# Swapping side chains in a minibinder for a SoxY-related protein

The target is the SoxY-related AACIE arm protein from Geminicoccus.

Target sequence: MPSEPTPRLAYDRPPLDEVIRAFTNGMAVRTGKVTLDLSPLVENGNAVPVKVTVESPMTEADHVRRIALFNERNPQPDIAVFHLFPGAGRAEVATRMRLATSQKVAAVAEMADGGFWMAEASVVVTLAACIEDLI

Starting binder sequence: GEVELGDLSEEEVERVRREVEKRIPESERGKLKRLFPYYNPNDVKHAAAIFPHPKNSRRIYYVQVPLR

Computed backbone of the complex, before any changes:
């Protein structure tokens, strides 16, 4: 399918900090616990690998409820919201995402105690995205 | 076609089905997108089952089930 212009000019999306604030219902968000594994430079913005790891034993008393991934500049700010469950496994998710342009990506973890933790990273999307736009 | 049952026994698959149902009733989730065994380097075998929400594909249930 030929590339359409991204409709970012047609969308009134909230800025990243407001997206995060909405997800946390205005609660404080701290750095730490969250590792966002994401290349700072990618050639293909259509399938960018990303992994998020959160420091948690995943027990009933201490587990991750949700991990949200947000972008800064795509028309849809939500990349994904993962719902996790205690009792087994690891607090780690991996996916592929579409990044329309160079931008920040944020990972926000909601803990069972109601706390929120985050990490943020910048990604440069190079010539592959520009070439697709010019075709 | 996306799940290789040779990696999971029938008993393991049934255990996963039961544990997923406890967490997310079938009426509240989309179709199974992936099911695969999961290991950390030194730990217990698990299965990971991944379901999108039926109305919002960006909302993803990521269910991990121990297989021992």
């Amino acid at each position: 399918m030929p590339s359409e212009p991204t409709p970012r000019l047609a969308y009134d999306r909230p800025p990243l900090d407001e997206v995060i604030r909405a997800f946390t219902n205005g609660m404080a968000v701290r750095t730490g616990k969250v590792t966002l594994d994401l290349s700072p430079l990618v050639e293909n913005g259509n399938a960018v690998p990303v992994k998020v790891t959160v420091e948690s034993p995943m027990t009933e008393a201490d587990h991750v409820r949700r991990i949200a991934l947000f972008n800064e500049r795509n028309p849809q700010p939500d990349i994904a919201v993962f719902h996790l469950f205690p009792g087994a496994g690891r607090a780690e998710v991996a996916t592929r995402m579409r990044l329309a342009t160079s931008q920040k990506v944020a990972a926000v973890a909601e803990m069972a105690d109601g706390g929120f933790w985050m990490a943020e990273a910048s990604v440069v999307v190079t010539l592959a995205a520009c070439i697709e736009d010019l075709i | 076609g996306e799940v290789e049952l040779g990696d999971l026994s029938e008993e393991e698959v049934e255990r996963v089905r039961r544990e997923v149902e406890k967490r997310i009733p079938e009426s509240e989730r989309g179709k199974l997108k992936r099911l695969f065994p999961y290991y950390n380097p030194n730990d217990v075998k698990h299965a990971a089952a991944i379901f999108p929400h039926p109305k919002n594909s960006r909302r993803i249930y990521y269910v991990q089930v121990p297989l021992r």

Every structure and every change in binding described here is a prediction, with no measurement behind it.

## Trial 1: Y62->W + P66->L

With Y62->W + P66->L, predicted binding is greatly reduced relative to the starting design, our first reference. Both positions lie on the binder's third strand. Y62 makes a backbone-to-backbone hydrogen bond with target H83 and rests against target V93, while P66 touches target A88. The variant cannot be placed reliably on the target, so its contacts are unknown and neither swap can be singled out.

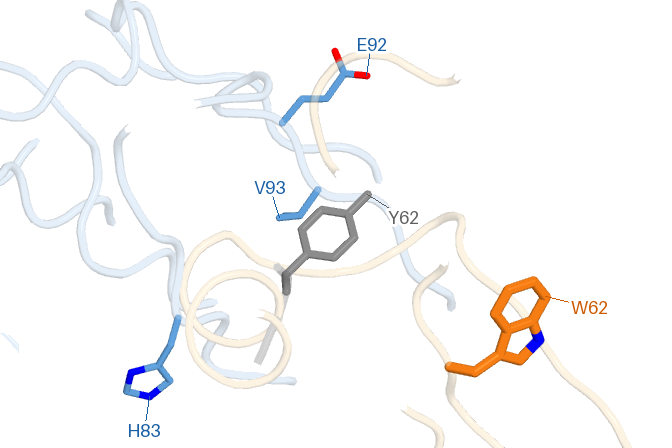
Y62->W overlaid on the reference pose, with the old side chain gray, the new one orange, and target H83, E92 and V93 blue. These views use one predicted model apiece and draw its polar contacts as dashes; the discussion ignores those that don't recur across predictions.

## Trial 2: N40->D + H46->W

The pair N40->D + H46->W outperforms the reference in silico. On the binder's second strand, H46 touched target A88 and hydrogen-bonded to the backbone of target G89. W46 instead lies across target G87, A88 and G89, whose minimal side chains plausibly leave room for a broad, flat ring against the backbone. On the first strand, N40 had no lasting contact, and D40 only grazes target G89.

Binder Y38 also gains a hydrogen bond to the backbone of target G89, and binder Y62 now meets target F82. Tryptophan makes the more visible change, but the swaps are not tested apart. Both enter the new reference.

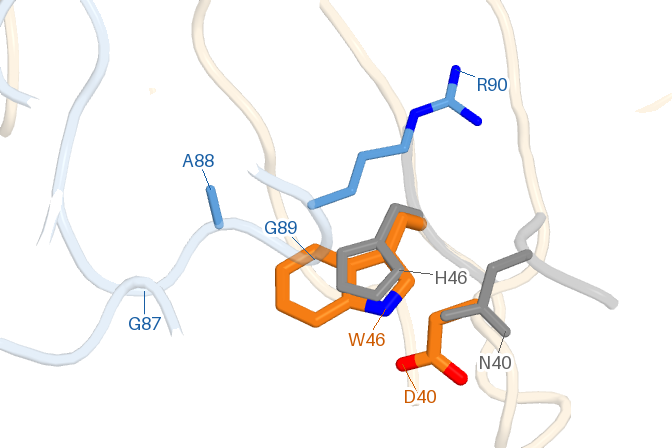
N40->D + H46->W beside target G87, A88, G89 and R90.

## Trial 3: Y61->N + Q64->D

Computed binding goes down sharply with Y61->N + Q64->D, both on the binder's third strand. In the reference, Y61 lies against target H83 and F85, while Q64 touches target A88 and hydrogen-bonds to the backbone of target R90. No trustworthy complex emerges for the variant. Asparagine lacks the ring, and aspartate is shorter than glutamine and lacks its hydrogen-bond donor, so either could be responsible.

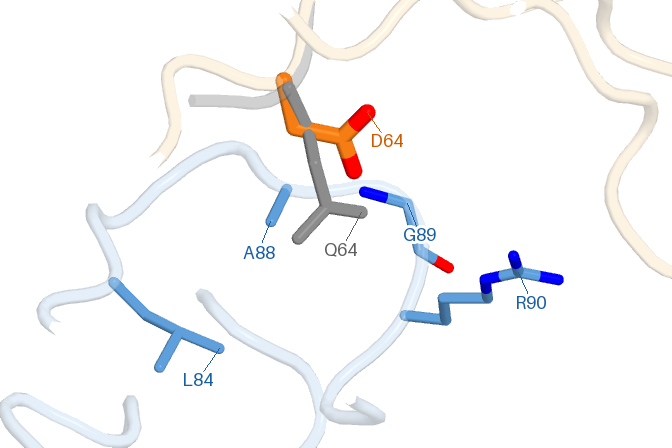
Q64->D overlaid on the reference pose, near target L84, A88, G89 and R90.

## Trial 4: P41->E

The single swap P41->E is expected to hurt. Neither residue makes a persistent target contact from this binder loop, yet contacts shift elsewhere. Binder Y38 loses its hydrogen bond to target G89, W46 leaves target G87, and Q64 moves from target A88 to G89. A new hydrogen bond from binder R58 to the backbone of target D78 does not compensate. Any effect is presumably indirect, perhaps through the loop's shape.

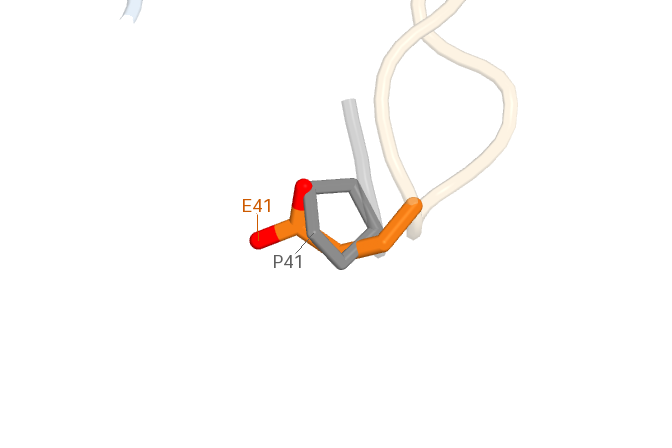
P41->E, with no target residue near enough to be drawn.

## Trial 5: R58->M + Y61->A

The variant R58->M + Y61->A underperforms badly in silico. Binder R58, in the loop before the third strand, contacts target Q76 and D78 and pairs its backbone with target V81. Methionine removes a positive charge near the acidic D78, while alanine at binder position 61 removes the ring that meets target H83 and F85. Either loss might matter, but the variant has no dependable placement to inspect.

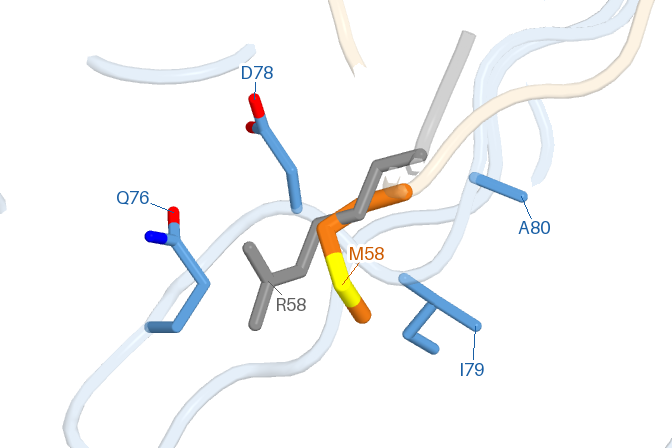
R58->M overlaid on the reference pose, near target Q76, D78, I79 and A80.

## Trial 6: Y62->Q + V63->I

The modelled interface deteriorates severely with Y62->Q + V63->I. These neighbours point to opposite faces of the binder's third strand, Y62 toward target F82 and V93, and V63 toward target F85. Glutamine replaces a ring with a flexible polar chain, and isoleucine adds one carbon. How the variant would sit on the target is uncertain, so the result speaks only against the combination.

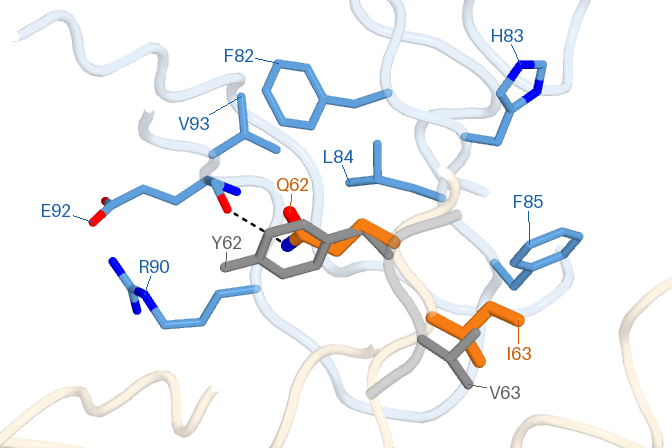
Y62->Q + V63->I with target residues including F82, H83, F85 and V93.

## Trial 7: R58->K + Q64->H

Predicted binding is much reduced by R58->K + Q64->H. Lysine keeps the binder's positive charge at the position facing target Q76 and D78, though it lacks arginine's flat tip. Histidine is stiffer than glutamine and might not reproduce the hydrogen bond from binder Q64 to the backbone of target R90. These remain guesses, since the variant finds no convincing position on the target.

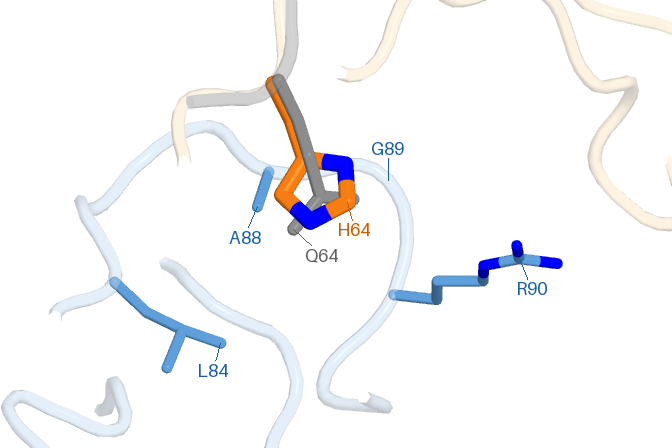
Q64->H overlaid on the reference pose, near target L84, A88, G89 and R90.

## Trial 8: R59->V + Y62->E

Together, R59->V + Y62->E are expected to hurt a great deal. On the binder's third strand, R59 hydrogen-bonds to target H83, which a valine side chain cannot do. Glutamate puts a negative charge where Y62 met the hydrophobic target residues F82 and V93. The predicted complex is too uncertain to show new contacts, and this trial alone cannot separate the two effects.

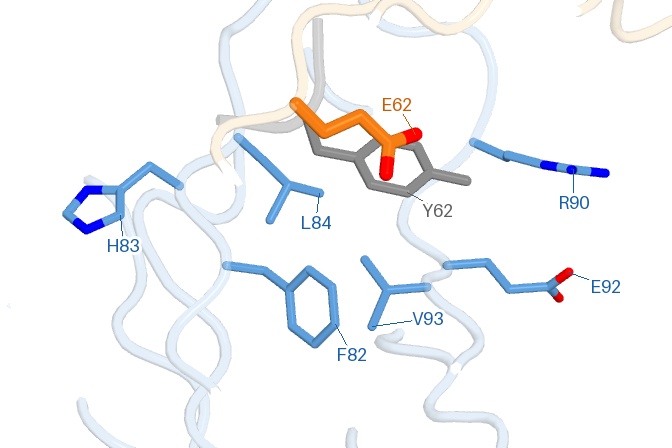
Y62->E overlaid on the reference pose, with target residues including F82, H83, E92 and V93.

## Trial 9: R59->I

Computed binding goes up with R59->I, which joins the reference. The hydrogen bond from binder R59 to target H83 disappears, I59 only brushes target V81 and H83, and binder Y62 loses touch with target F82. These contacts do not explain the gain. Isoleucine, branched close to the backbone, favors strands and may steady this one. Valine shares that preference, which casts suspicion on its partner swap in trial 8.

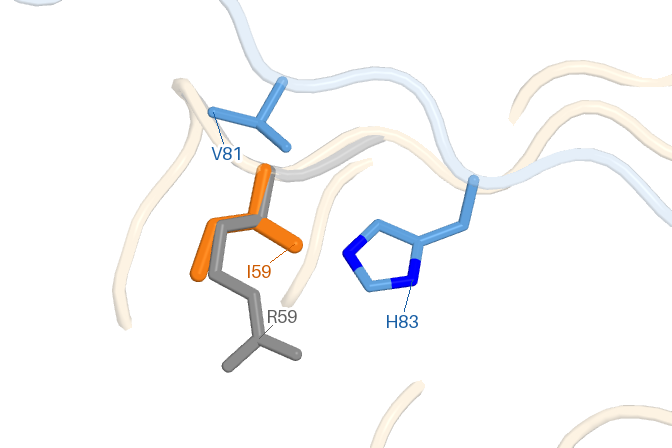
R59->I beside target V81 and H83.

## Trial 10: Y62->E

On its own, Y62->E underperforms the reference by a wide margin in silico. Binder Y62 sits against target L84 and V93 while its backbone pairs with target H83; with glutamate, no reliable bound arrangement is found. A negative charge may be costly beside these hydrophobic residues and the acidic target E92. This swap could by itself account for trial 8.

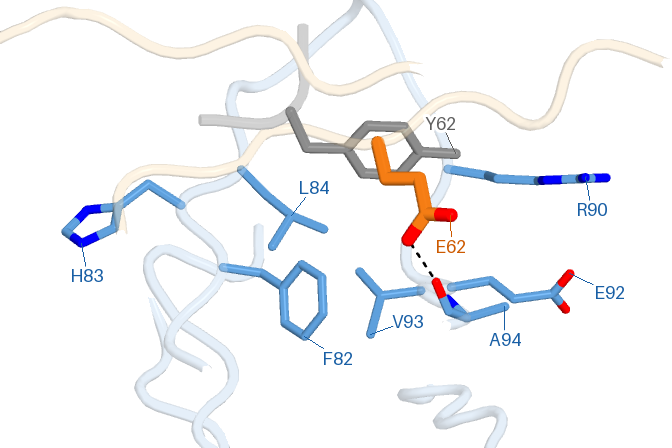
Y62->E with target residues including F82, H83, L84, E92 and V93.

## Trial 11: Y61->F

With Y61->F, predicted binding is reduced drastically. Phenylalanine retains the ring that binder Y61 lays against target H83 and F85, yet the variant cannot be positioned with any certainty. Only the hydroxyl is missing, and no hydrogen bond from it to the target is seen, so the contacts leave this result unexplained.

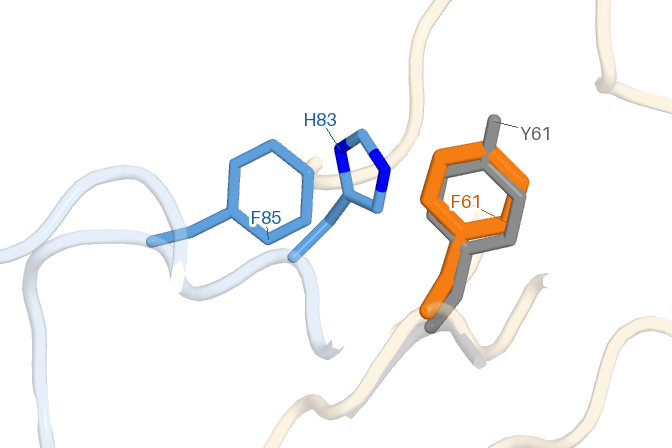
Y61->F beside target H83 and F85.

## Trial 12: F36->W + R58->Y

The modelled interface deteriorates greatly under F36->W + R58->Y. On the binder's first strand, F36 had a glancing contact with target R90, and W36 holds none. Binder Y58 preserves the backbone pairing with target V81 but gives up arginine's contacts with target Q76, D78 and I79.

Elsewhere, binder W46 loses target G87 and Q64 loses a hydrogen bond to the backbone of target G89, although Y62 regains target F82. Arginine probably suits the polar patch around target D78 better than tyrosine does, but the swap at binder position 36 may share the blame.

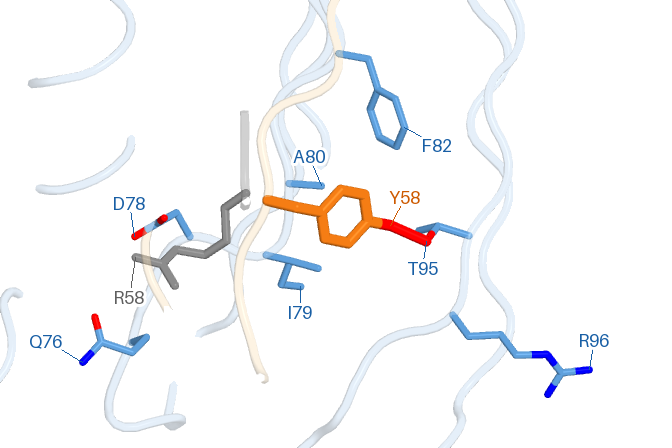
R58->Y with target residues including Q76, D78, I79 and A80.

## Trial 13: I60->L + Y62->Q

Predicted binding is improved by I60->L + Y62->Q, and both are carried into the reference. On the binder's third strand, L60 does what I60 did, pairing its backbone with target V81 and H83 and leaning on target F82. Q62 keeps the backbone bond to target H83 but trades tyrosine's contacts with target L84 and V93 for a hydrogen bond to the backbone of target E92. Binder R58 also gains one to the backbone of target D78.

Unlike glutamate, glutamine is neutral and can donate a hydrogen bond, which may explain their different fates here. Y62->Q also appeared in trial 6, so that loss may reflect V63->I or the different residues then at binder positions 59 and 60.

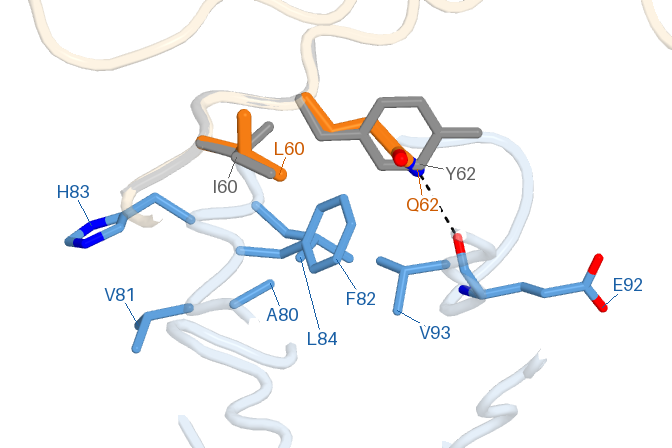
I60->L + Y62->Q with target residues including V81, F82, H83, E92 and V93.

## Trial 14: R23->L + P41->E

Predicted binding is essentially unchanged by R23->L + P41->E, so the reference stays. From the binder's first helix, L23 rests on target F85 as R23 did, suggesting that this contact needs a hydrocarbon surface more than a charge. Binder position 41 again makes no lasting contact. P41->E was unfavorable alone in trial 4; either leucine offsets that cost or it is smaller in this background.

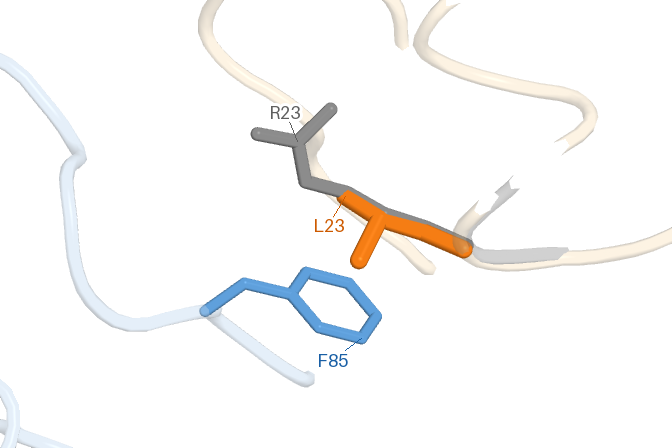
R23->L beside target F85.

## Trial 15: Y38->I + P41->E

Computed binding goes down with Y38->I + P41->E. From the binder's first strand, Y38 hydrogen-bonds to the backbone of target G89 and lies against target R90. The shorter, nonpolar I38 does neither, binder W46 slips off target G87, and E41 still has no stable hold on the target. Losing tyrosine is a plausible cause, though the loop swap may contribute.

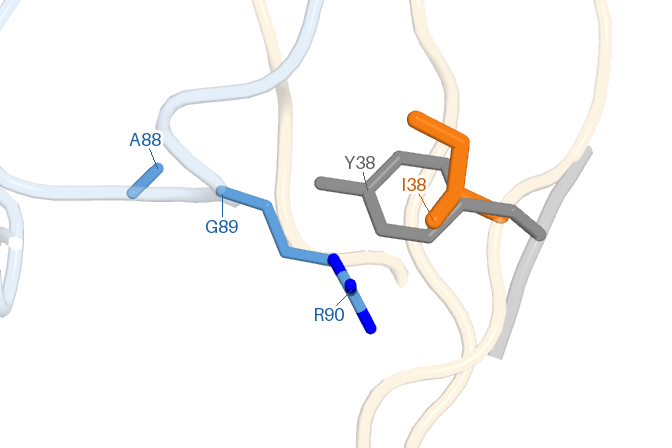
Y38->I beside target A88, G89 and R90.

## Trial 16: R18->A + Y38->I

The combination R18->A + Y38->I underperforms in silico. Position 18, on the binder's first helix, has no sustained target contact with either residue. I38 again forfeits target G89 and R90, and binder W46 again loses target G87. Binder R58 also drops its hydrogen bond to target D78, while R23 gains one to the backbone of target P86 and P66 meets target A88. Two losses with different partners implicate Y38->I, although it is never tested alone.

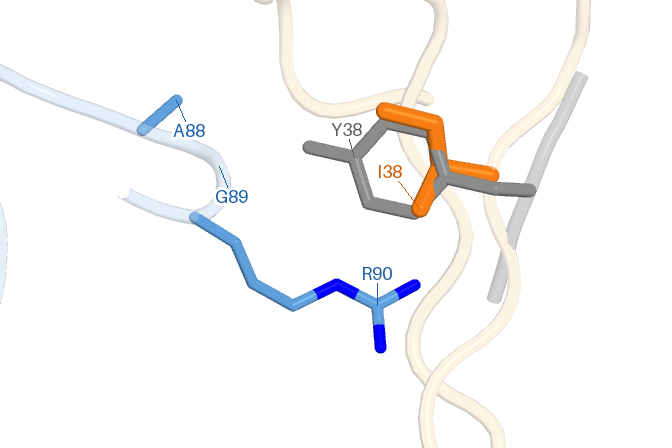
Y38->I near the target loop residues A88, G89 and R90.

## What this target wants from a binder

The best design is the reference from trial 13, carrying N40->D + H46->W + R59->I + I60->L + Y62->Q. It far outperforms the starting design in silico, and its interface is predicted with confidence.

Final binder sequence: GEVELGDLSEEEVERVRREVEKRIPESERGKLKRLFPYYDPNDVKWAAAIFPHPKNSRILYQVQVPLR

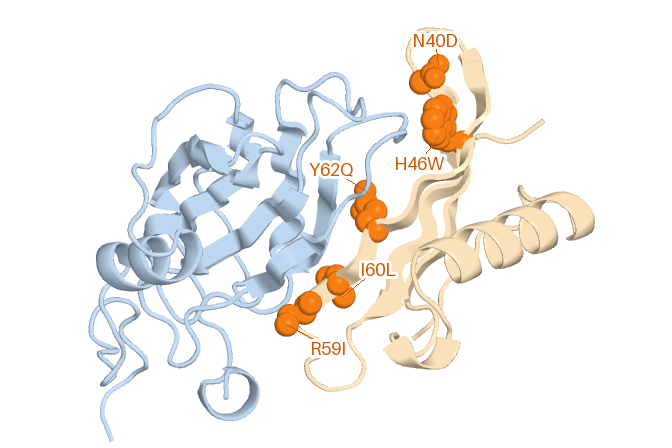
The whole final complex, with the target pale blue, the binder pale orange, and side chains that differ from the start as orange spheres.

The predictions favor a binder that pairs a strand with target V81 and H83, through the backbone of binder positions 58, 60 and 62. Their preferred side chains are arginine at 58 beside target Q76 and D78, an aliphatic residue at 60 against target F82, and a neutral hydrogen-bonding residue at 62 near target E92. Leucine and glutamine are supported there as a pair, and isoleucine is preferred to arginine at 59.

Target F85 is surrounded by binder R23, I24, Y61 and V63. Position 23 appears to accept leucine, whereas 61 does not tolerate even phenylalanine. Along the target loop from G87 to R90, the predictions favor large aromatic side chains, binder W46 (introduced with D40) and Y38, with binder Q64 hydrogen-bonding to the loop's backbone.

The clearest things to avoid, each computed to hurt alone, are glutamate at binder position 62, phenylalanine at 61 and, less consistently, glutamate at 41. Replacing binder Y38, R58, V63 or Q64 also looks risky, though that evidence comes only from paired swaps.